# Fitting an antibody to the fimbrial protein MyfA

An aspartate sits among tryptophans on a patch of β-strands in MyfA, a fimbrial protein from Yersinia. This patch is the target of an antibody Fv, made of the chains VH and VL. Every structure here, and every gain, loss or tie, is a computed estimate rather than a measurement.

Target sequence: MNMKKFVKKPLAIAVLMLASGGMVNMVHAEPTVINSKDISATKTVKEGGSFSVEFKATENEIVSGKLDADTPAFHLVMSDSGEHKGWNVRPTGASEGGQMVSADGTRVDLHTNELSWDNDHWWIDDGSERVEATFFLAAGDEVKAGEYQFTGRVEEYVE

Starting antibody: VH: EVQLLESGGGLVQPGGSLRLSCAASGFTFSKHIMAWVRQAPGKGLEWVSRIRGSLGFTHYADSVKGRFTISRDNSKNTLYLQMNSLRAEDTAVYYCAGLAGPSDRGIRGPGYNFIAHWGQGTLVTVSS VL: DIQMTQSPSSLSASVGDRVTITCRASQSISSYLAWYQQKPGKAPKLLIYKASYLQTGVPSRFSGSGSGTEFSLTISGLQPDDFATYYCQQSNSLPWTFGQGTKVEIK

Modelled complex:
């Protein structure tokens, strides 16, 4: 037994989790309990805030040859609602030095107006929830046809 | 257009202190690594210190480590160099230096660790 | 530390000459080299970055080349305005270091 001291509000027990009734015993000046059922449920509360990164090729076509304008190639979104001071974007593997690289080893520099460069990686001191950067090929660069890949690592820092 | 204007140089005795300032304009100051470079009279250029970001990712030449402190105030677009325990060999013109960064259109590629912007310099003389 | 050695220390040349200044690094610096021009009483001015790229506004008679440990600055068709001291600088690693300078005198 034991009908715990429930809140008197009619729980929308309409929740129907109270699917049965029962009968019980007594000692006291309280109502006679004739049925009882224990109830239990678990509700998960998830951790608030989220770190997320999105990195995609831009939708524009790039045609081989000498570029007549700065030409978008990739777009990066870095987000965190939690407290932070900034972000590093580190090229990795074949992309070390900040380049996209084709299967035949052709390398093309990537540029961005939103991030700064420090030795071997891009960085920004920006504590806002959302930071975006467009990486582009510079006007005047000669670009050979091919499929190019960039690989890197995003790091969120607090100090 | 970019401008860097140093101030705070002067004559000081050995063991003394000075604080140099550099007022910056014409670019997004907070996005650029800033540095100090000095030139002793009749001599070449020597890197002194650099700073990235407002939290002070700082580096110093061995000759000034422990005596000089680089700092910046991004809200005032100002770079500083606090110089303590000055020695005769610290006598030089001190240049405020702005490394290349995203504000410098036409500079290609990663590897912006080059000085794109120089101030006019301020003379520090350490003499008895 | 990476030592940067320039050659020659000074040179004298006529307007219209082709001159070449060399810069040697004590260890590989890839292409992380810049050239600066400094006129008497003035601050240095960036000429060339990443070994071979001309800064905006620099005359095309200036060119840079090299990688690894050997670099050069060439002035093809020397002009009176090119009277100055030239410095190379590596930015491959801290401490950033400069060559000792090359003084170019117009004769």
């Amino acid at each position: 037994m034991n009908m715990k001291k429930f809140v008197k509000k009619p729980l929308a027990i309409a929740v129907l989790m109270l699917a049965s009734g029962g009968m019980v015993n007594m000692v006291h000046a309280e109502p006679t309990v004739i049925n009882s059922k224990d109830i239990s449920a678990t509700k998960t509360v998830k951790e608030g805030g989220s770190f997320s990164v999105e990195f995609k090729a831009t939708e524009n076509e790039i045609v081989s040859g000498k570029l007549d304008a700065d030409t978008p190639a990739f777009h990066l979104v870095m987000s965190d609602s939690g407290e932070h001071k900034g972000w590093n974007v580190r090229p990795t593997g074949a992309s070390e030095g900040g380049q996209m690289v084709s299967a035949d080893g052709t390398r093309v520099d990537l540029h961005t107006n939103e991030l700064s460069w420090d030795n071997d990686h891009w960085w920004i001191d920006d504590g806002s929830e959302r930071v975006e950067a467009t990486f582009f090929l510079a006007a005047g660069d000669e670009v050979k046809a091919g499929e190019y890949q960039f690989t890197g690592r995003v790091e969120e820092y607090v100090e | 257009e970019v401008q860097l204007l140093e101030s705070g140089g002067g004559l000081v005795q050995p063991g003394g202190s000075l604080r140099l300032s550099c007022a910056a304009s014409g670019f997004t100051f907070s996005k650029h690594i800033m540095a100090w470079v000095r030139q002793a009279p009749g001599k070449g250029l020597e890197w002194v210190s650099r700073i990235r970001g407002s939290l002070g990712f700082t580096h110093y030449a061995d000759s000034v480590k422990g005596r000089f402190t680089i700092s910046r105030d991004n809200s005032k677009n100002t770079l500083y160099l606090q110089m303590n325990s000055l020695r005769a060999e610290d006598t030089a013109v001190y240049y405020c230096a702005g490394l290349a960064g995203p504000s410098d259109r036409g500079i290609r590629g990663p590897g912006y660790n080059f000085i794109a912007h120089w101030g006019q310099g301020t003379l520090v003389t350490v003499s008895s | 530390d990476i030592q940067m050695t320039q050659s020659p220390s000074s040179l004298s040349a006529s307007v219209g000459d082709r001159v070449t200044i060399t810069c040697r690094a004590s260890q590989s610096i890839s292409s992380y080299l810049a050239w600066y021009q400094q006129k008497p009483g003035k601050a240095p001015k960036l000429l060339i970055y990443k070994a071979s790229y001309l800064q905006t506004g620099v005359p095309s008679r200036f060119s840079g080349s090299g990688s690894g440990t050997e670099f050069s600055l060439t002035i093809s068709g020397l002009q009176p305005d090119d009277f100055a001291t030239y410095y190379c600088q590596q930015s491959n690693s801290l401490p950033w270091t400069f060559g000792q300078g090359t003084k170019v005198e117009i004769k």

Numbering runs sequentially along each chain. Antibody residues are marked VH or VL, and unmarked residues belong to MyfA.

At the start, that aspartate, D118, forms salt bridges with VH R50 and VH R52, while CDR-H3 lies across W117. Each trial mutates the working design, the best antibody so far, and is compared with it.

## 1. VH S30W

VH S30, in CDR-H1, only grazes W123. What happens when it becomes tryptophan?

Predicted affinity is about the same, and serine stays. The indole brushes W123, I124 and D125 without settling against them. This position seems to have room for bulk but little to offer it.

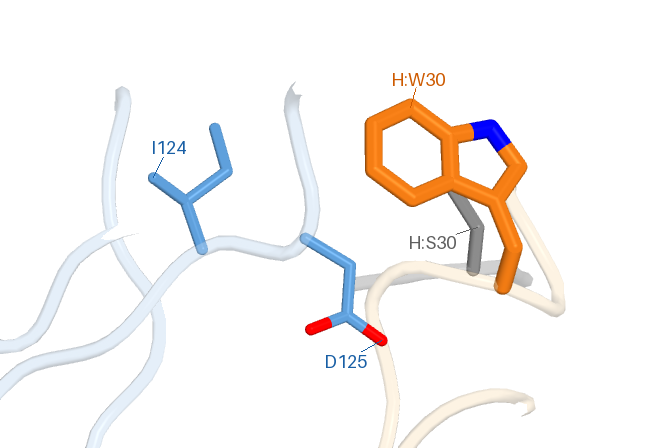
VH S30W, with the old side chain gray, the new one orange, and MyfA I124 and D125 blue. These views use one predicted model apiece and draw its polar contacts as dashes; a bond that most other predictions lack is treated as absent in the text.

## 2. VH G53E

VH G53, in CDR-H2, makes faint contact with W123 and D125. How does glutamate fare here?

The variant is predicted to bind far worse and is dropped. Its position on MyfA is uncertain, so the reason must be inferred: the loop may need glycine's small size or backbone freedom, and D125 could also repel the added charge.

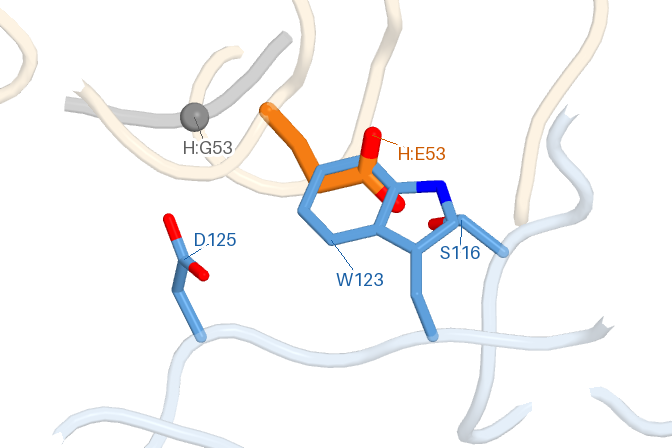
VH G53E laid onto the earlier design's pose, beside MyfA S116, W123 and D125.

## 3. VH I33R

VH I33, in CDR-H1, rests against D118 and W123. What does arginine do in its place?

Predicted affinity is lower, so isoleucine remains. No reliable model of the complex emerges. Although arginine could pair with D118, that aspartate already has VH R50 and VH R52 as partners, and another long cation may crowd them.

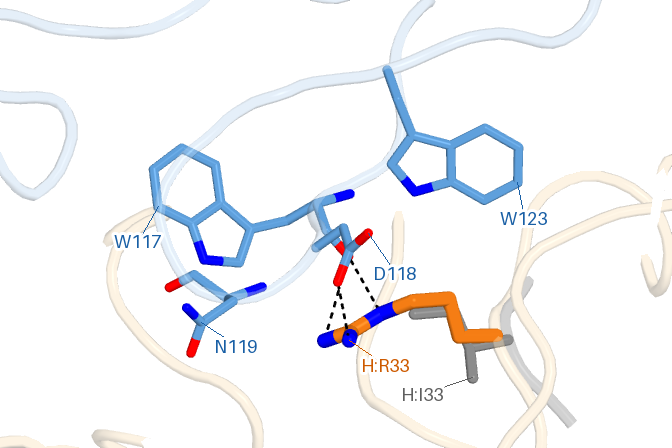
VH I33R with MyfA W117, D118, N119 and W123.

## 4. VH N113S

VH N113, in CDR-H3, lightly contacts W117, D118 and N119. Does shortening it to serine matter?

Predicted affinity is essentially unchanged, and the mutation is not carried forward. Serine still skims W117 and N119, suggesting that either small polar side chain serves in the present loop.

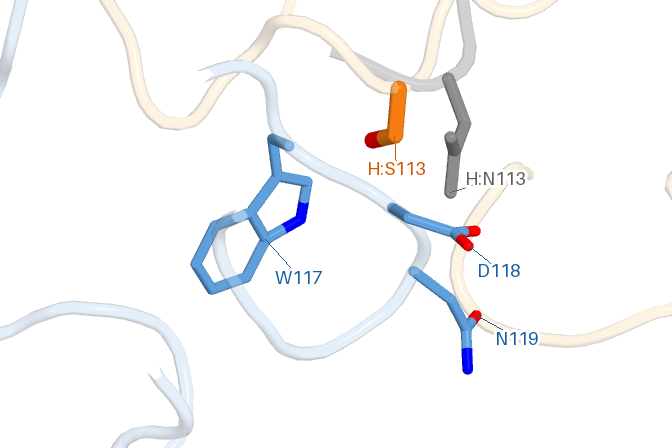
VH N113S near MyfA W117, D118 and N119.

## 5. VH R52Q

Besides its salt bridge, VH R52 in CDR-H2 hydrogen-bonds to N88 and H121 and lies against D118 and W123. What follows from swapping in glutamine?

Predicted affinity is far lower, and arginine is retained. The variant cannot be placed with confidence. Glutamine can form hydrogen bonds, but it is shorter and neutral, so it probably cannot sustain this network.

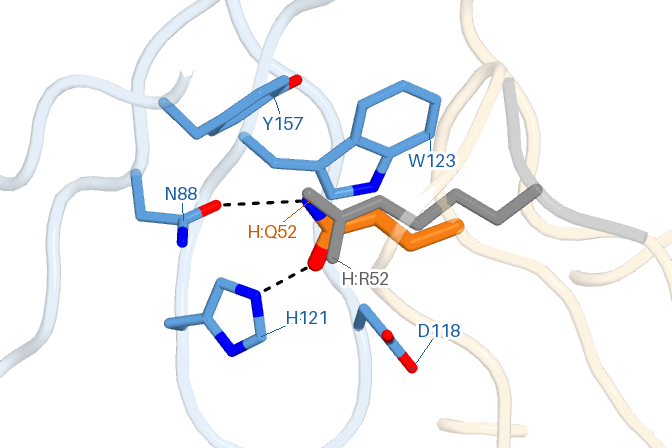
VH R52Q among MyfA N88, D118, H121, W123 and Y157.

## 6. VH R52H and VH N113L

Histidine now replaces VH R52, the partner of D118, while leucine replaces VH N113, loosely touching W117, D118 and N119. How does the pair perform?

It is predicted to bind far worse and is discarded, with no dependable structure to inspect. Histidine lacks arginine's reach and is mostly uncharged. That fits trial 5, although a cost from the leucine cannot be excluded.

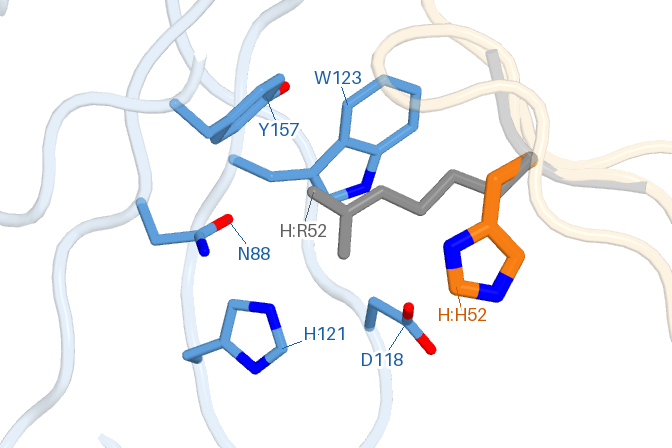
VH R52H laid onto the earlier design's pose, with MyfA N88, D118, H121, W123 and Y157.

## 7. VH R52V

VH R52 leans on aromatic W123 as well as bonding to polar neighbours. What is the effect of a purely hydrophobic valine?

Predicted affinity is far lower, leaving the working design as it is. The binding arrangement is unresolved. Glutamine, histidine and valine all lack arginine's long, charged side chain, which is likely what this spot requires.

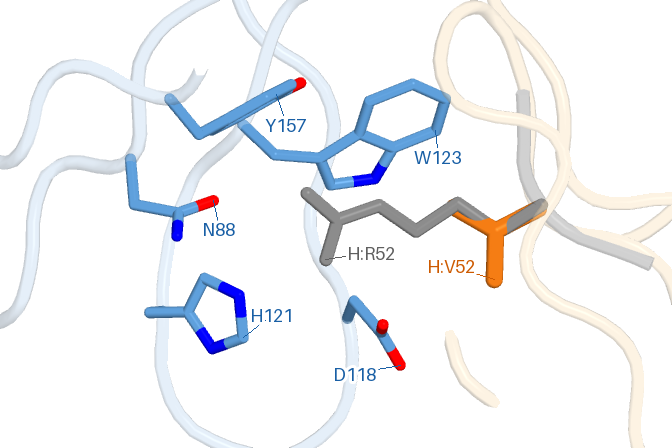
VH R52V superimposed on the earlier design's pose, with MyfA N88, D118, H121, W123 and Y157.

## 8. VH I33F

VH I33 meets D118 and W123 with a branched aliphatic side chain. How does phenylalanine compare?

This antibody is predicted to bind far worse and is set aside. It has no trustworthy placement on the target. Since both arginine and phenylalanine do harm here, size and shape probably matter more than hydrophobicity alone.

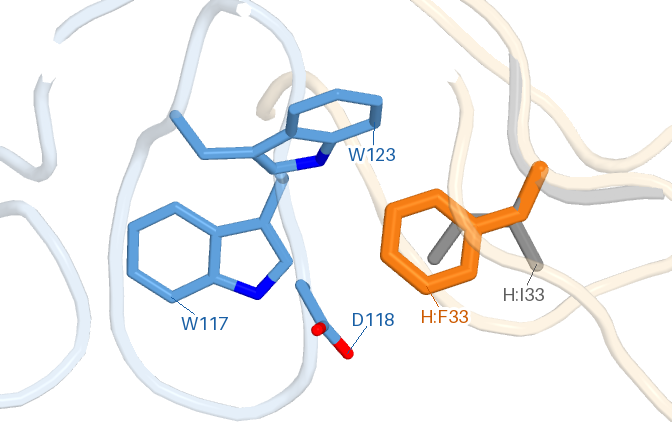
VH I33F laid onto the earlier design's pose, next to MyfA W117, D118 and W123.

## 9. VH G53F

VH G53 is just within reach of W123 and D125. What if it gains an uncharged aromatic ring?

The result is a far lower predicted affinity, so glycine stays. The complex cannot be modelled reliably. Charge repulsion cannot explain both this loss and that with glutamate, which points to limited space or a backbone shape that favors glycine.

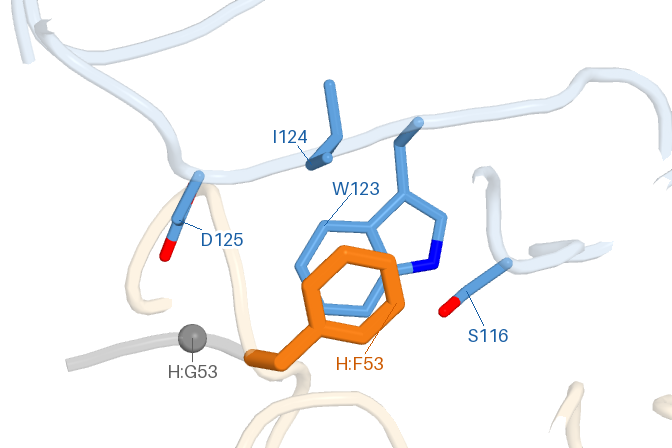
VH G53F superimposed on the earlier design's pose, with MyfA S116, W123, I124 and D125.

## 10. VH Y112D

VH Y112, in CDR-H3, lies against W117. What comes of exchanging it for a small, charged aspartate?

Predicted affinity is higher, and this variant becomes the working design. The aspartate itself hardly reaches W117, but contacts shift around it. VH R108 gains a backbone-to-backbone hydrogen bond with T112 and another from its backbone to W122, and VH N113 bonds to the backbone of W117.

Meanwhile, VH P102 loses its contact with S116, VH G109 its backbone hydrogen bond to H111, and VL K50 its salt bridge with D109. Removing the ring may let CDR-H3 settle into a better overall fit.

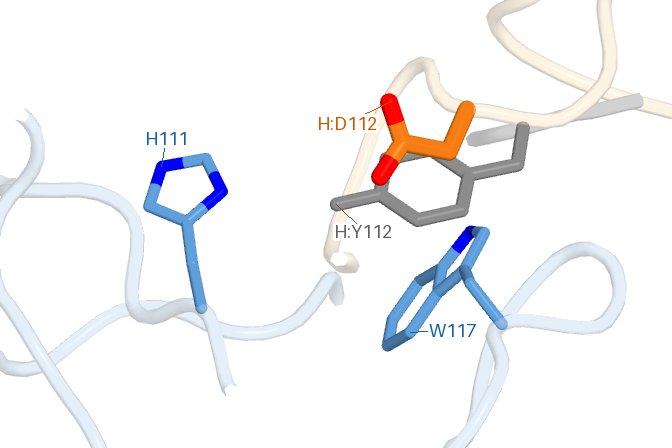
VH Y112D with MyfA H111 and W117.

## 11. VH R50H and VH N113V

VH R50, in CDR-H2, forms a salt bridge with D118. VH N113 now rests on W117 and hydrogen-bonds to the backbone at W117 and N119. How do histidine and valine, respectively, serve?

The pair is predicted to bind far worse and is rejected. Histidine offers D118 a hydrogen bond in place of the salt bridge, and valine only grazes W117. VL L94 and VL W96 lose their respective hydrogen bond and packing with N119, though VH D112 gains a hydrogen bond to H111. Either mutation could account for the drop, since each weakens a polar attachment.

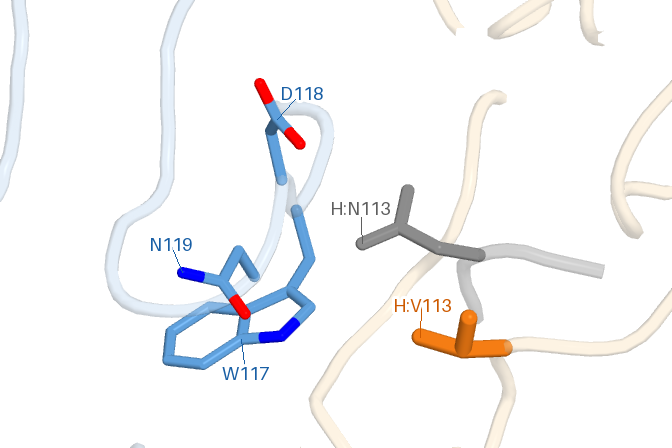
VH N113V beside MyfA W117, D118 and N119.

## 12. VH G106F and VL Y53D

VH G106, in CDR-H3, brushes MyfA's own N113, while VL Y53, in CDR-L2, skims A138, A139 and D141. What happens with phenylalanine at the first and aspartate at the second?

Predicted affinity stays roughly level, and neither mutation is kept. Neither new residue holds a lasting contact with MyfA. Both positions look peripheral, although opposing effects could be cancelling.

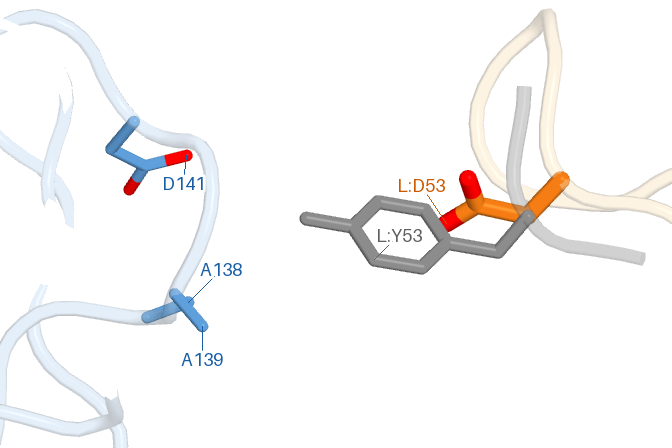
VL Y53D near MyfA A138, A139 and D141.

## 13. VH L55I and VH R108I

In the working design, VH L55 in CDR-H2 sits against Y157 and E159. VH R108 lies along L115 and S116, its backbone bonded to T112 and W122. What if both become isoleucine?

The variant is predicted to bind better and takes over as the working design. VH I55 has no persistent target contact. VH I108 keeps the backbone bonds and now nestles against S116 and W117. A β-branched hydrophobic residue may suit both an extended backbone and the nearby indole, but neither mutation is tested alone, so the gain belongs to the pair.

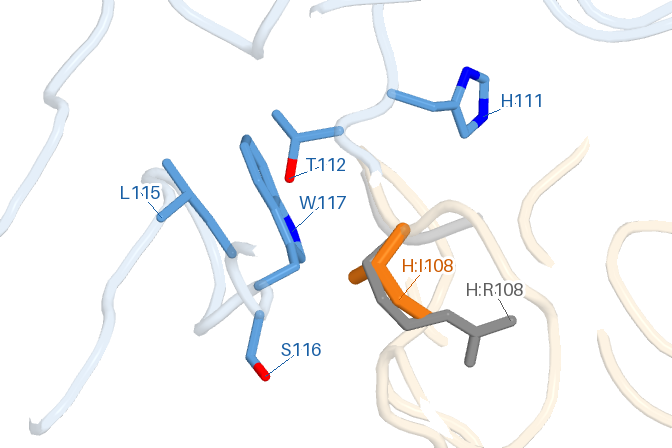
VH R108I with MyfA H111, T112, L115, S116 and W117.

## 14. VH G106H and VH G111L

Within CDR-H3, VH G106 lightly touches MyfA T112 and N113, and VH G111 grazes W117. How does the loop respond to histidine and leucine, respectively?

Predicted affinity is far lower, and both glycines remain. Histidine finds no stable partner, and leucine still only brushes W117. VH I107 loses its packing with MyfA N113 and A138, and VL Y32 its hydrogen bond to D109, although VL K50 regains its salt bridge there. The added side chains may distort the loop, but their separate effects are unknown.

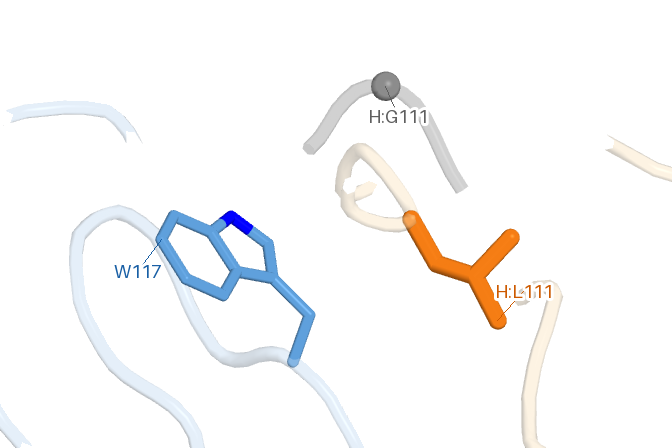
VH G111L next to MyfA W117.

## 15. VH R52Q and VH P110T

VH R52 now hydrogen-bonds to Y157 in addition to its earlier contacts around D118. VH P110, in CDR-H3, fits against G97, G98, D109 and W117. What do glutamine and threonine do in their places?

The antibody is predicted to bind far worse, and neither change is adopted. Its placement is too uncertain to reveal contacts. Trial 5 suggests that losing the arginine is enough to explain this, so little can be concluded about threonine.

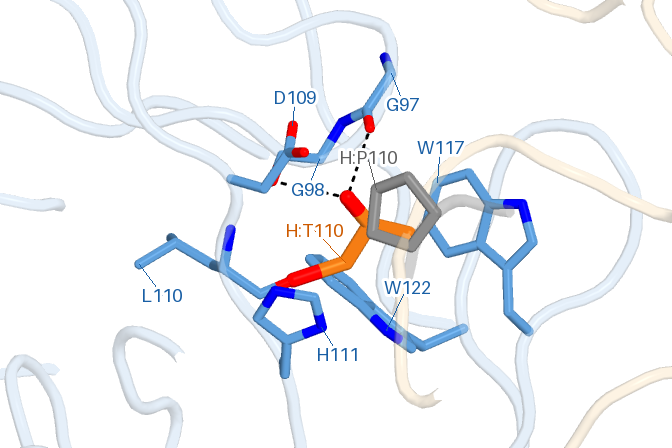
VH P110T among MyfA G97, G98, D109, L110, H111, W117 and W122.

## The resulting design and what MyfA favors

The best design is that of trial 13, carrying VH L55I, VH R108I and VH Y112D. It is predicted to bind far better than the starting antibody, and its interface is modelled with confidence.

Final antibody: VH: EVQLLESGGGLVQPGGSLRLSCAASGFTFSKHIMAWVRQAPGKGLEWVSRIRGSIGFTHYADSVKGRFTISRDNSKNTLYLQMNSLRAEDTAVYYCAGLAGPSDRGIIGPGDNFIAHWGQGTLVTVSS VL: DIQMTQSPSSLSASVGDRVTITCRASQSISSYLAWYQQKPGKAPKLLIYKASYLQTGVPSRFSGSGSGTEFSLTISGLQPDDFATYYCQQSNSLPWTFGQGTKVEIK

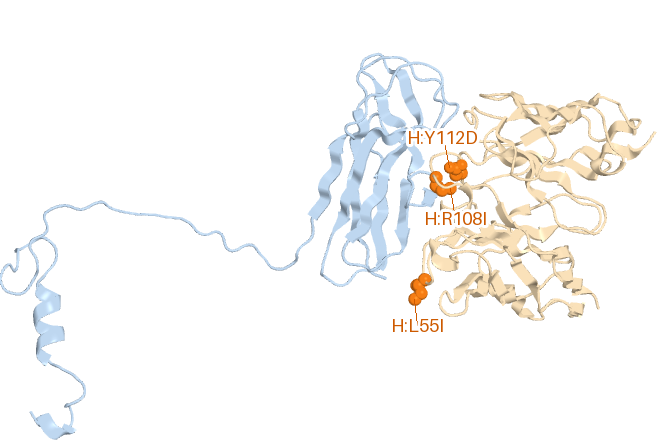
The whole final complex, with MyfA pale blue, the antibody pale orange, and the side chains that differ from the start as orange spheres.

Around D118 and W123, the predictions favor arginine at VH 52, a compact hydrophobic isoleucine at VH 33 and glycine at VH 53. Arginine at VH 50 probably matters too, though it is changed only in a pair.

Around W117, they favor a closely seated CDR-H3. Aspartate is preferred to tyrosine at VH 112, while VH I108 and VH N113 supply backbone and side-chain hydrogen bonds, respectively. VH I107 and VH P110 provide broad nonpolar packing. The light chain adds VL Y32 at D109, VL K50 at H111, and VL L94 and VL W96 at N119.

The predictions argue against shortening VH R52, enlarging VH I33 or VH G53, and putting bulky residues at VH 106 and VH 111 together. A tryptophan at the rim, at VH 30, brings no predicted gain.